The target is an AlpA family transcriptional regulator from Pseudomonadaceae.

Target sequence: MPTIALPLRQQREPQREASTPKELAPVRRFIKLPAVRELTTLSTSEIYRRISLEALPKQVMLGPKSAVWIEEEVVAWVEARIAERHDNEVA

Starting minibinder: PDDEEEREFLQNMMLQLIFEFEYMMSLLASGAMSEEEAARRYRELMRRYRELMRQMREFERSMEEELERRLRQ

Structure prediction before any mutation:
Amino acid sequence: MPTIALPLRQQREPQREASTPKELAPVRRFIKLPAVRELTTLSTSEIYRRISLEALPKQVMLGPKSAVWIEEEVVAWVEARIAERHDNEVA
Amino acid sequence: PDDEEEREFLQNMMLQLIFEFEYMMSLLASGAMSEEEAARRYRELMRRYRELMRQMREFERSMEEELERRLRQ
Repeated sequence: MPTIALPLRQQREPQREASTPKELAPVRRFIKLPAVRELTTLSTSEIYRRISLEALPKQVMLGPKSAVWIEEEVVAWVEARIAERHDNEVA
Repeated sequence: PDDEEEREFLQNMMLQLIFEFEYMMSLLASGAMSEEEAARRYRELMRRYRELMRQMREFERSMEEELERRLRQ
């Protein structure tokens, strides 16, 4: 009977802290509006409406010719929407 | 291509300003925002609007210059 160090908790319950969106310093990829539309299935108008309500990650403005989004932030938004569905359906 | 992207960018920024104004008005109407905060946000929105209009005029001017250049060919 192996008396393993079960309290070791290899899965590290605080791993949720590493998924905190506030850690955006490691920018890995910018995406443009067409990719945001593809990832979210939102129209352009709805994307900007949600941005104005602070309900979708705001774009990074590189000047008058381009707006980009941080891919990780958009994906996190999508995952949050999925999580909300699970909560609603369980009720 | 680049000109189309700049036009889209400017139009989308105008759209975003409109939605921010609508959101501010809804917060004011519901009582979630004071009149003092609304006045402050309105002044900021107007500052951004004026700057955006300036950028749109510069864009239109550059497109007119490009068209004139092509017609001389």

Every structure and change in binding described here is computed, not measured.

If the binder acquires Gln16Tyr, which way does binding move? Gln16, on its first helix, rests against target Tyr48 and hydrogen-bonds to target Gln59. Upward, the prediction says, and this candidate becomes the current lead. Tyrosine gives up the hydrogen bond but lies across target Tyr48, Ile51 and Ser52. Its broad ring probably covers this partly nonpolar patch well enough to offset contacts lost by binder Phe9 and Phe19.

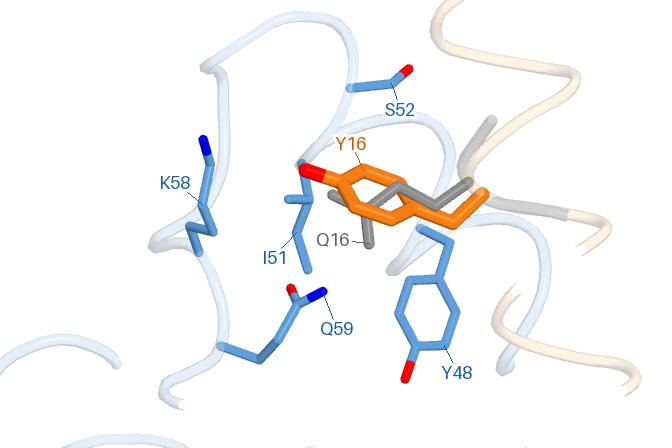
Gln16Tyr is shown with the old side chain in gray, the new one in orange, and target residues including Tyr48, Ile51 and Ser52 in blue. Only one of the repeated predictions is pictured each time, with dashes for its possible hydrogen bonds; the text counts only contacts that most of the models share.

Is a candidate with Glu6Asp, Phe19His and Tyr23Phe predicted to bind more strongly? Glu6 forms a salt bridge with target Lys65, Phe19 meets target Tyr48 and Arg49, and Tyr23 touches target Leu53. No, it appears to bind far more weakly. Yet those contacts survive, His19 adds hydrogen bonds to target Ser45, and Phe23 reaches target Ser52. The contacts don't explain the drop.

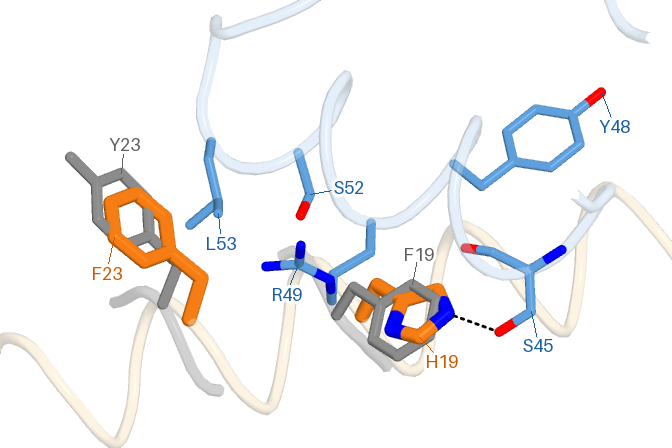
Phe19His and Tyr23Phe sit beside target Ser45, Tyr48, Arg49, Ser52 and Leu53.

Do Phe9Ile, Tyr16Met and Glu20Lys improve affinity? Phe9 nestles against target Met61 and Lys65, Tyr16 covers the target's Tyr48 patch, and Glu20 touches target Ser52. No, predicted affinity drops sharply. No reliable bound arrangement emerges. Losing two aromatic rings may be responsible, but the mutations can't be separated.

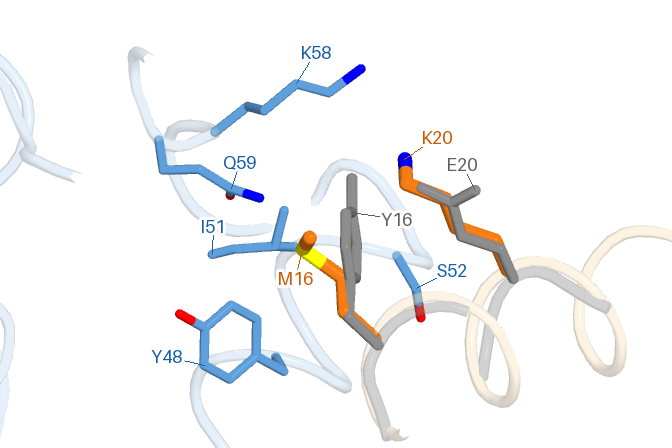
Tyr16Met and Glu20Lys are overlaid on the lead's pose near target Tyr48, Ile51 and Ser52.

With Glu6Ala, Phe9Trp, Tyr16Leu and Glu20His, does the binder hold on as well as before? The original residues supply the salt bridge to target Lys65 and packing that runs from target Met61 to Ser52. No, it is expected to hold on much less well. Its placement is uncertain, so no single lost interaction can be blamed.

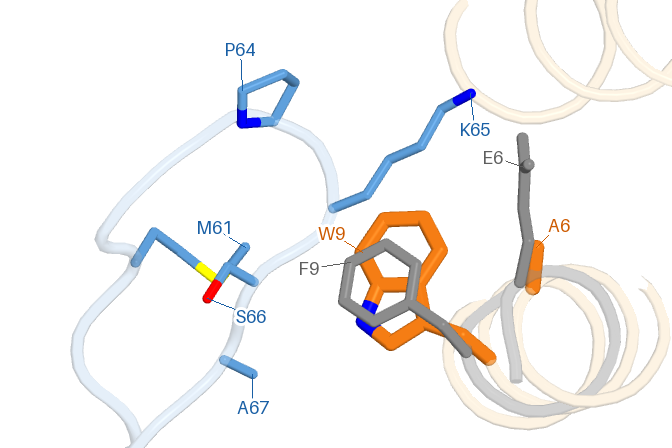
Phe9Trp and Glu6Ala are overlaid on the lead's pose near target Met61, Pro64 and Lys65.

Could Tyr16Arg alone give a tighter hold? The tyrosine spans target Tyr48, Ile51 and Ser52. No, the modelled hold is far looser, with no dependable pose. A flexible, positive side chain is probably a poor substitute for a ring here, especially with target Lys58 nearby.

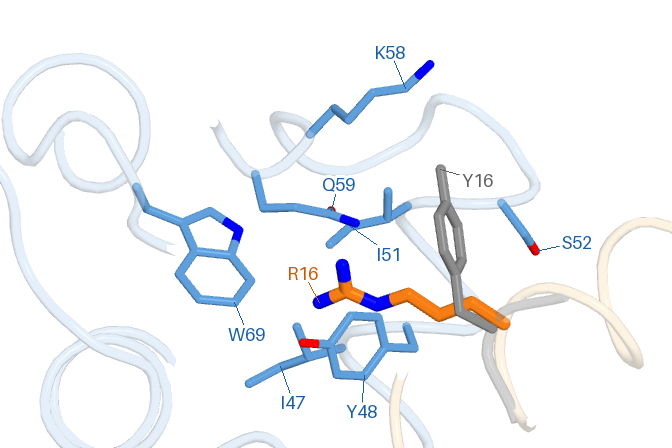
Tyr16Arg is overlaid on the lead's pose among target Tyr48, Ile51, Ser52 and Lys58.

Glu6Asp, Met13Ala, Glu20Met and Tyr23His: good idea or bad idea? The residues being replaced touch target Lys65, Tyr48, Ser52 and Leu53, respectively. Bad idea, as computed binding falls steeply and the binder finds no convincing position. Trimming Met13 to alanine might leave a gap beside target Tyr48, though that is only a guess.

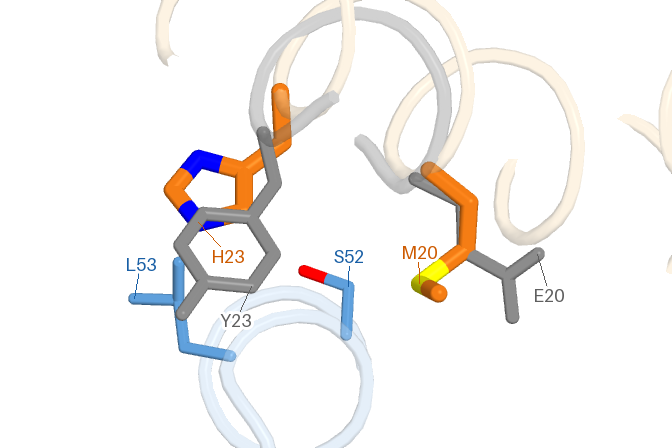
Tyr23His and Glu20Met are overlaid on the lead's pose beside target Ser52 and Leu53.

Suppose the current lead gains Tyr23His, Glu37Gln and Arg72Leu: where does binding go? Tyr23 leans on target Leu53, while the other two sit on the binder's second helix with no lasting target contact. Upward, by the prediction, and all three mutations are kept. His23 still meets target Leu53 and adds a hydrogen bond to the backbone of target Ser52. A compact ring with polar nitrogens plausibly suits this spot, although the other mutations may contribute.

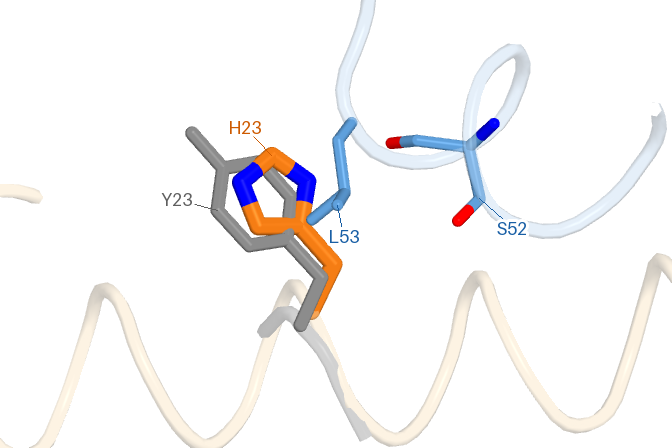
Tyr23His is shown with target Ser52 and Leu53.

Is a candidate carrying Phe9Val, Asn12Asp and Phe59Gln predicted to bind more strongly? In the current lead, Phe9 touches target Met61, Pro64 and Lys65, Asn12 touches target Tyr48, and binder Phe59 has no regular partner on the target. No, it appears much weaker. The complex is too uncertain to show which contacts change.

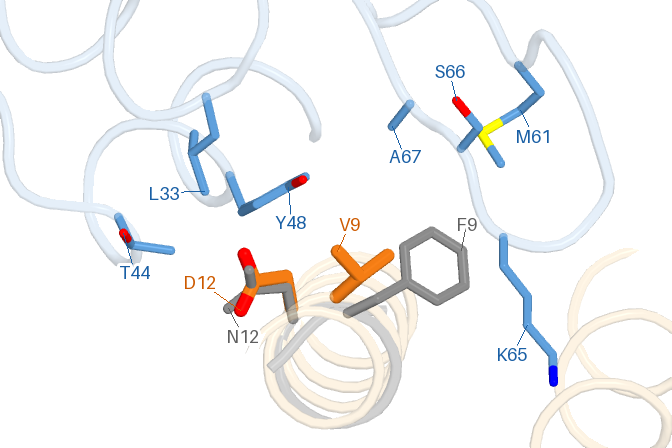
Asn12Asp and Phe9Val are overlaid on the lead's pose near target Tyr48, Met61 and Lys65.

Does Phe9Val improve affinity on its own? It removes the ring lying against target Met61, Pro64 and Lys65. No, predicted affinity plunges, and no trustworthy pose remains. Valine is probably too short to replace that packing while the surrounding binder residues stay as they are.

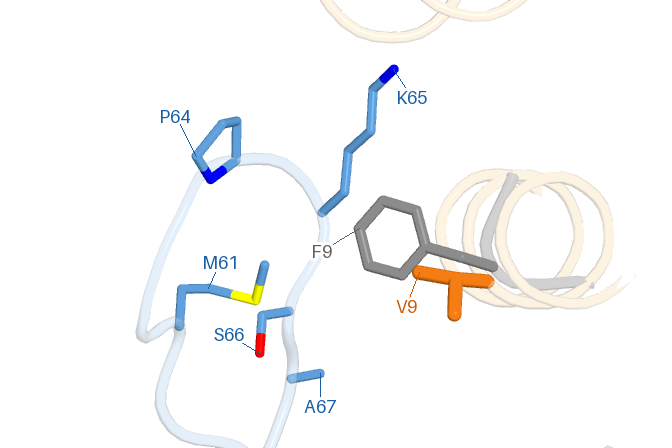
Phe9Val is overlaid on the lead's pose beside target Met61, Pro64 and Lys65.

Does the binder hold on as well with only Asn12Asp? Asn12 sits against target Tyr48. Yes, about as well in the model, and the current lead stays. Aspartate keeps the same contact, suggesting that its similar shape matters more here than its added charge.

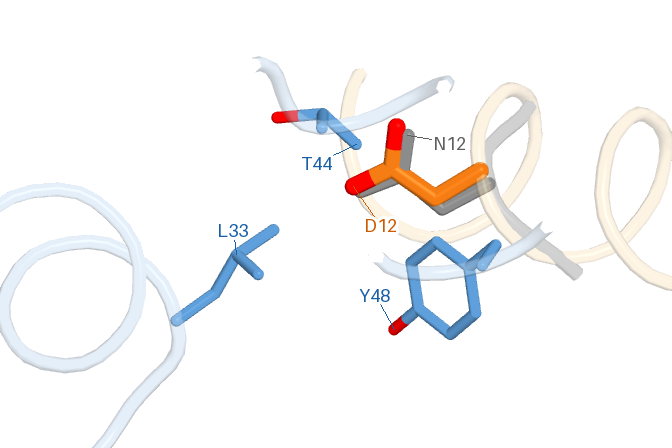
Asn12Asp is shown with target Leu33, Thr44 and Tyr48.

Could Phe9Val, Asn12Asp, Met13Gln and Tyr42His together tighten the hold? Phe9 covers target Met61, Pro64 and Lys65, Asn12 and Met13 both touch target Tyr48, and Tyr42, on the second helix, makes no persistent contact. Yes, the predicted hold is tighter, and this candidate becomes the current lead.

Gln13 hydrogen-bonds to target Tyr48 and Gln59 and takes over contact with target Met61, while Val9 settles against target Lys65 and Ser66. Elsewhere, binder Glu5 gains a salt bridge to target Lys32, and binder Leu10 and Tyr16 reach target Lys65 and Lys58, respectively. Gln13 may be what makes the smaller valine acceptable, though it is never introduced alone. A mutation that hurts by itself can still belong to a better combination.

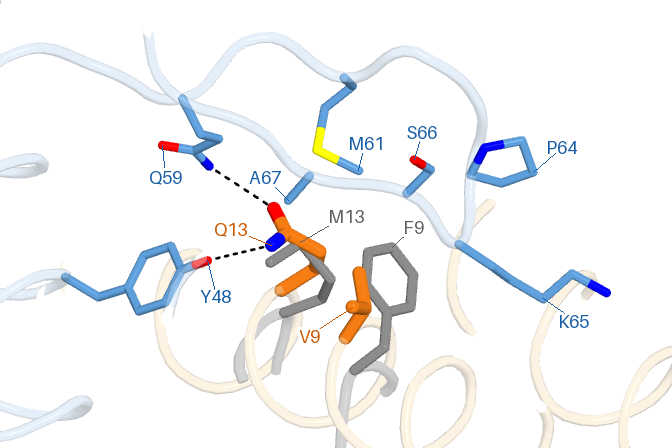
Phe9Val and Met13Gln face target Tyr48, Gln59, Met61, Lys65 and Ser66.

If the current lead takes on Gln11Glu, Phe59Gln and Glu68Arg, which way does binding shift? Gln11 and Glu68 have no stable target contact, but binder Phe59 now rests on target Lys65. Far downward, according to the prediction, with no clear bound position. Losing the ring against lysine's hydrocarbon stem could matter, as could the altered charges.

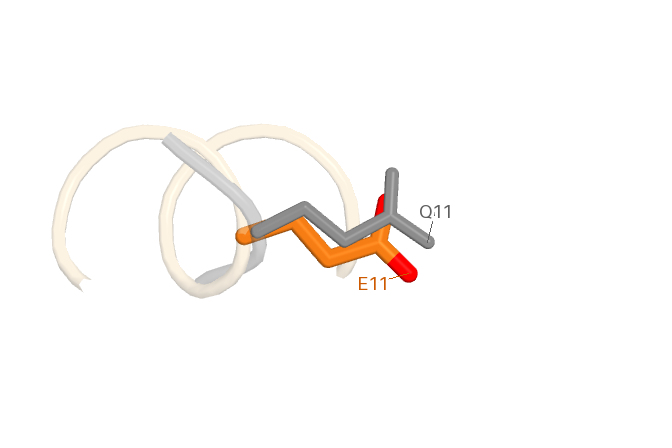
Gln11Glu is overlaid on the lead's pose, with no target residue close enough to draw.

Is the Glu35Ala candidate predicted to bind more strongly? Glu35 lies on the second helix and doesn't consistently touch the target. No, it appears comparable, and the mutation is not kept. Alanine makes no lasting contact either, which likely explains the indifference.

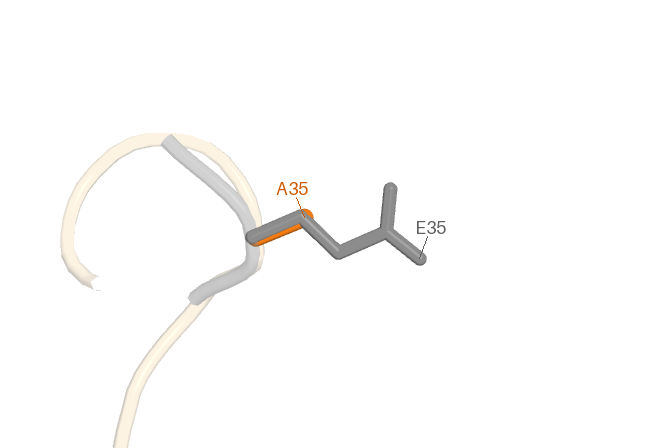
Glu35Ala is shown with no target residue close enough to draw.

Would Asp12Asn, Tyr16Leu and Met25Tyr improve affinity? Asp12 touches target Tyr48, Tyr16 now spans target Tyr48, Ile51, Ser52, Lys58 and Gln59, and Met25 has no settled contact. No, computed affinity falls a long way, and the pose becomes unreliable. Since asparagine and aspartate were interchangeable earlier, the lost Tyr16 ring is the likelier cause, though Met25Tyr can't be excluded.

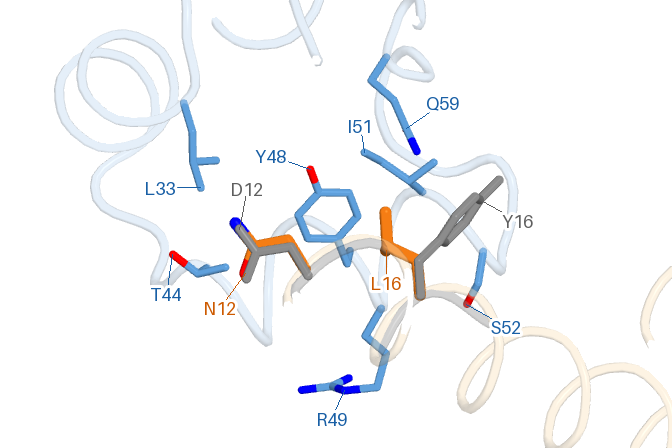
Tyr16Leu and Asp12Asn are overlaid on the lead's pose near target Tyr48, Ile51 and Ser52.

Does the Gln13Asp candidate hold on as well as the current lead? Gln13 hydrogen-bonds to target Tyr48 and Gln59 and touches target Met61. No, its predicted grip is much weaker, and it can't be placed with confidence. Aspartate is shorter, charged and unable to donate a side-chain hydrogen bond, so it probably replaces neither glutamine's bonds nor the earlier methionine's packing.

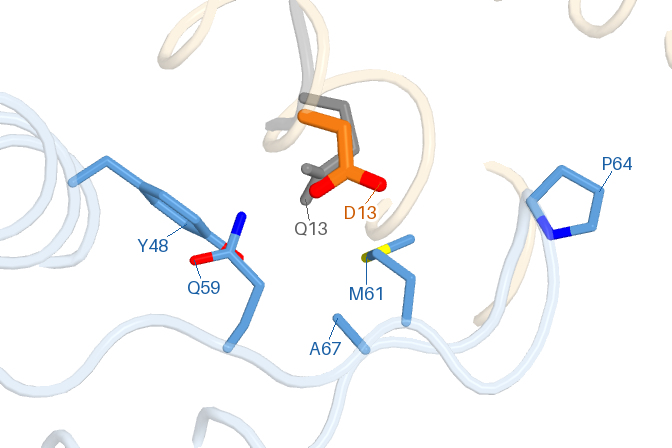
Gln13Asp is overlaid on the lead's pose beside target Tyr48, Gln59 and Met61.

Could Glu6Leu, Gln13Ser, Leu15Phe and Phe19Ile give a tighter hold? Glu6 pairs with target Lys65, Gln13 bonds to target Tyr48 and Gln59, Leu15 touches target Ser45, and Phe19 covers target Ser45, Tyr48 and Arg49. No, a far looser hold is expected. No credible complex emerges, perhaps because a salt bridge, hydrogen bonds and ring packing are all disturbed at once.

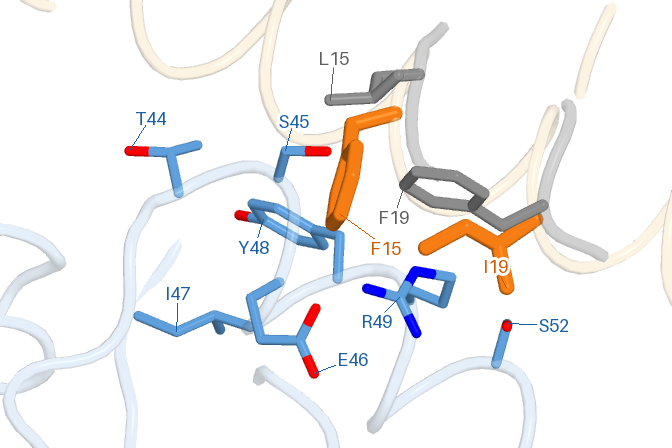
Phe19Ile and Leu15Phe are overlaid on the lead's pose near target Ser45, Tyr48 and Arg49.

Glu5Asp, Phe19Tyr and Glu20Gln: good or bad for binding? Glu5 forms the salt bridge to target Lys32, Phe19 lies on target Ser45, Tyr48 and Arg49, and Glu20 meets target Ser52. Bad, as predicted binding drops. Tyr19 keeps the ring's contacts, but Asp5 loses the salt bridge, probably for lack of reach, and Gln20 only grazes target Ser52. Either loss could contribute.

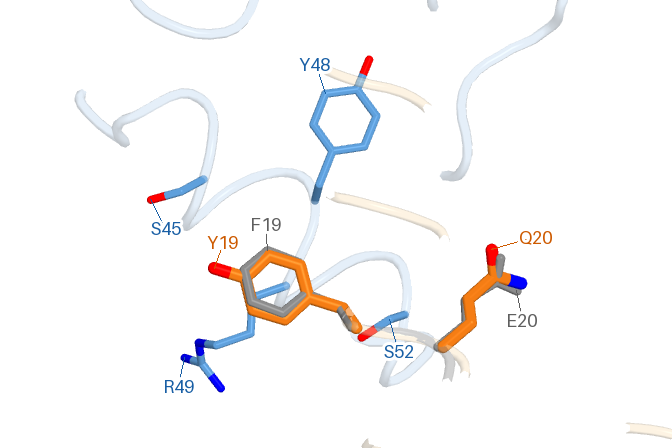
Phe19Tyr and Glu20Gln are shown with target Ser45, Tyr48, Arg49 and Ser52.

The best design overall carries Phe9Val, Asn12Asp, Met13Gln, Gln16Tyr, Tyr23His, Glu37Gln, Tyr42His and Arg72Leu. It is predicted to bind far better than the starting design, with a confidently modelled interface.

Final sequence: PDDEEEREVLQDQMLYLIFEFEHMMSLLASGAMSEEQAARRHRELMRRYRELMRQMREFERSMEEELERRLLQ

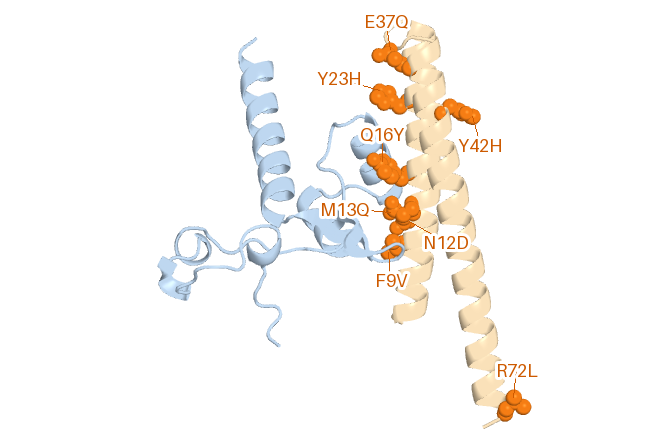
The final complex has the target in pale blue and the binder in pale orange, with side chains that differ from the start as orange spheres.

What does this target want from a binder? The predictions favor a first helix laid across target Tyr48 and its neighbors. The clearest preference is tyrosine at binder position 16, which beats glutamine and arginine in direct comparisons. Around it, they favor a hydrogen-bonding glutamine at 13, phenylalanine at 19, and histidine at 23 to reach the backbone of target Ser52, though the evidence for the last two comes from grouped mutations. Binder glutamates at 5 and 6 complement target Lys32 and Lys65, and binder Leu10 and Phe59 add nonpolar packing against that same Lys65. Binder position 12 accepts asparagine or aspartate.

The predictions argue against arginine at binder position 16, aspartate at 13 and, less directly, leucine or methionine at 16 or replacing Glu20 or Phe59. They also discourage shrinking binder Phe9 by itself: valine is favored there only in a combination where a neighbor takes over the contact with target Met61.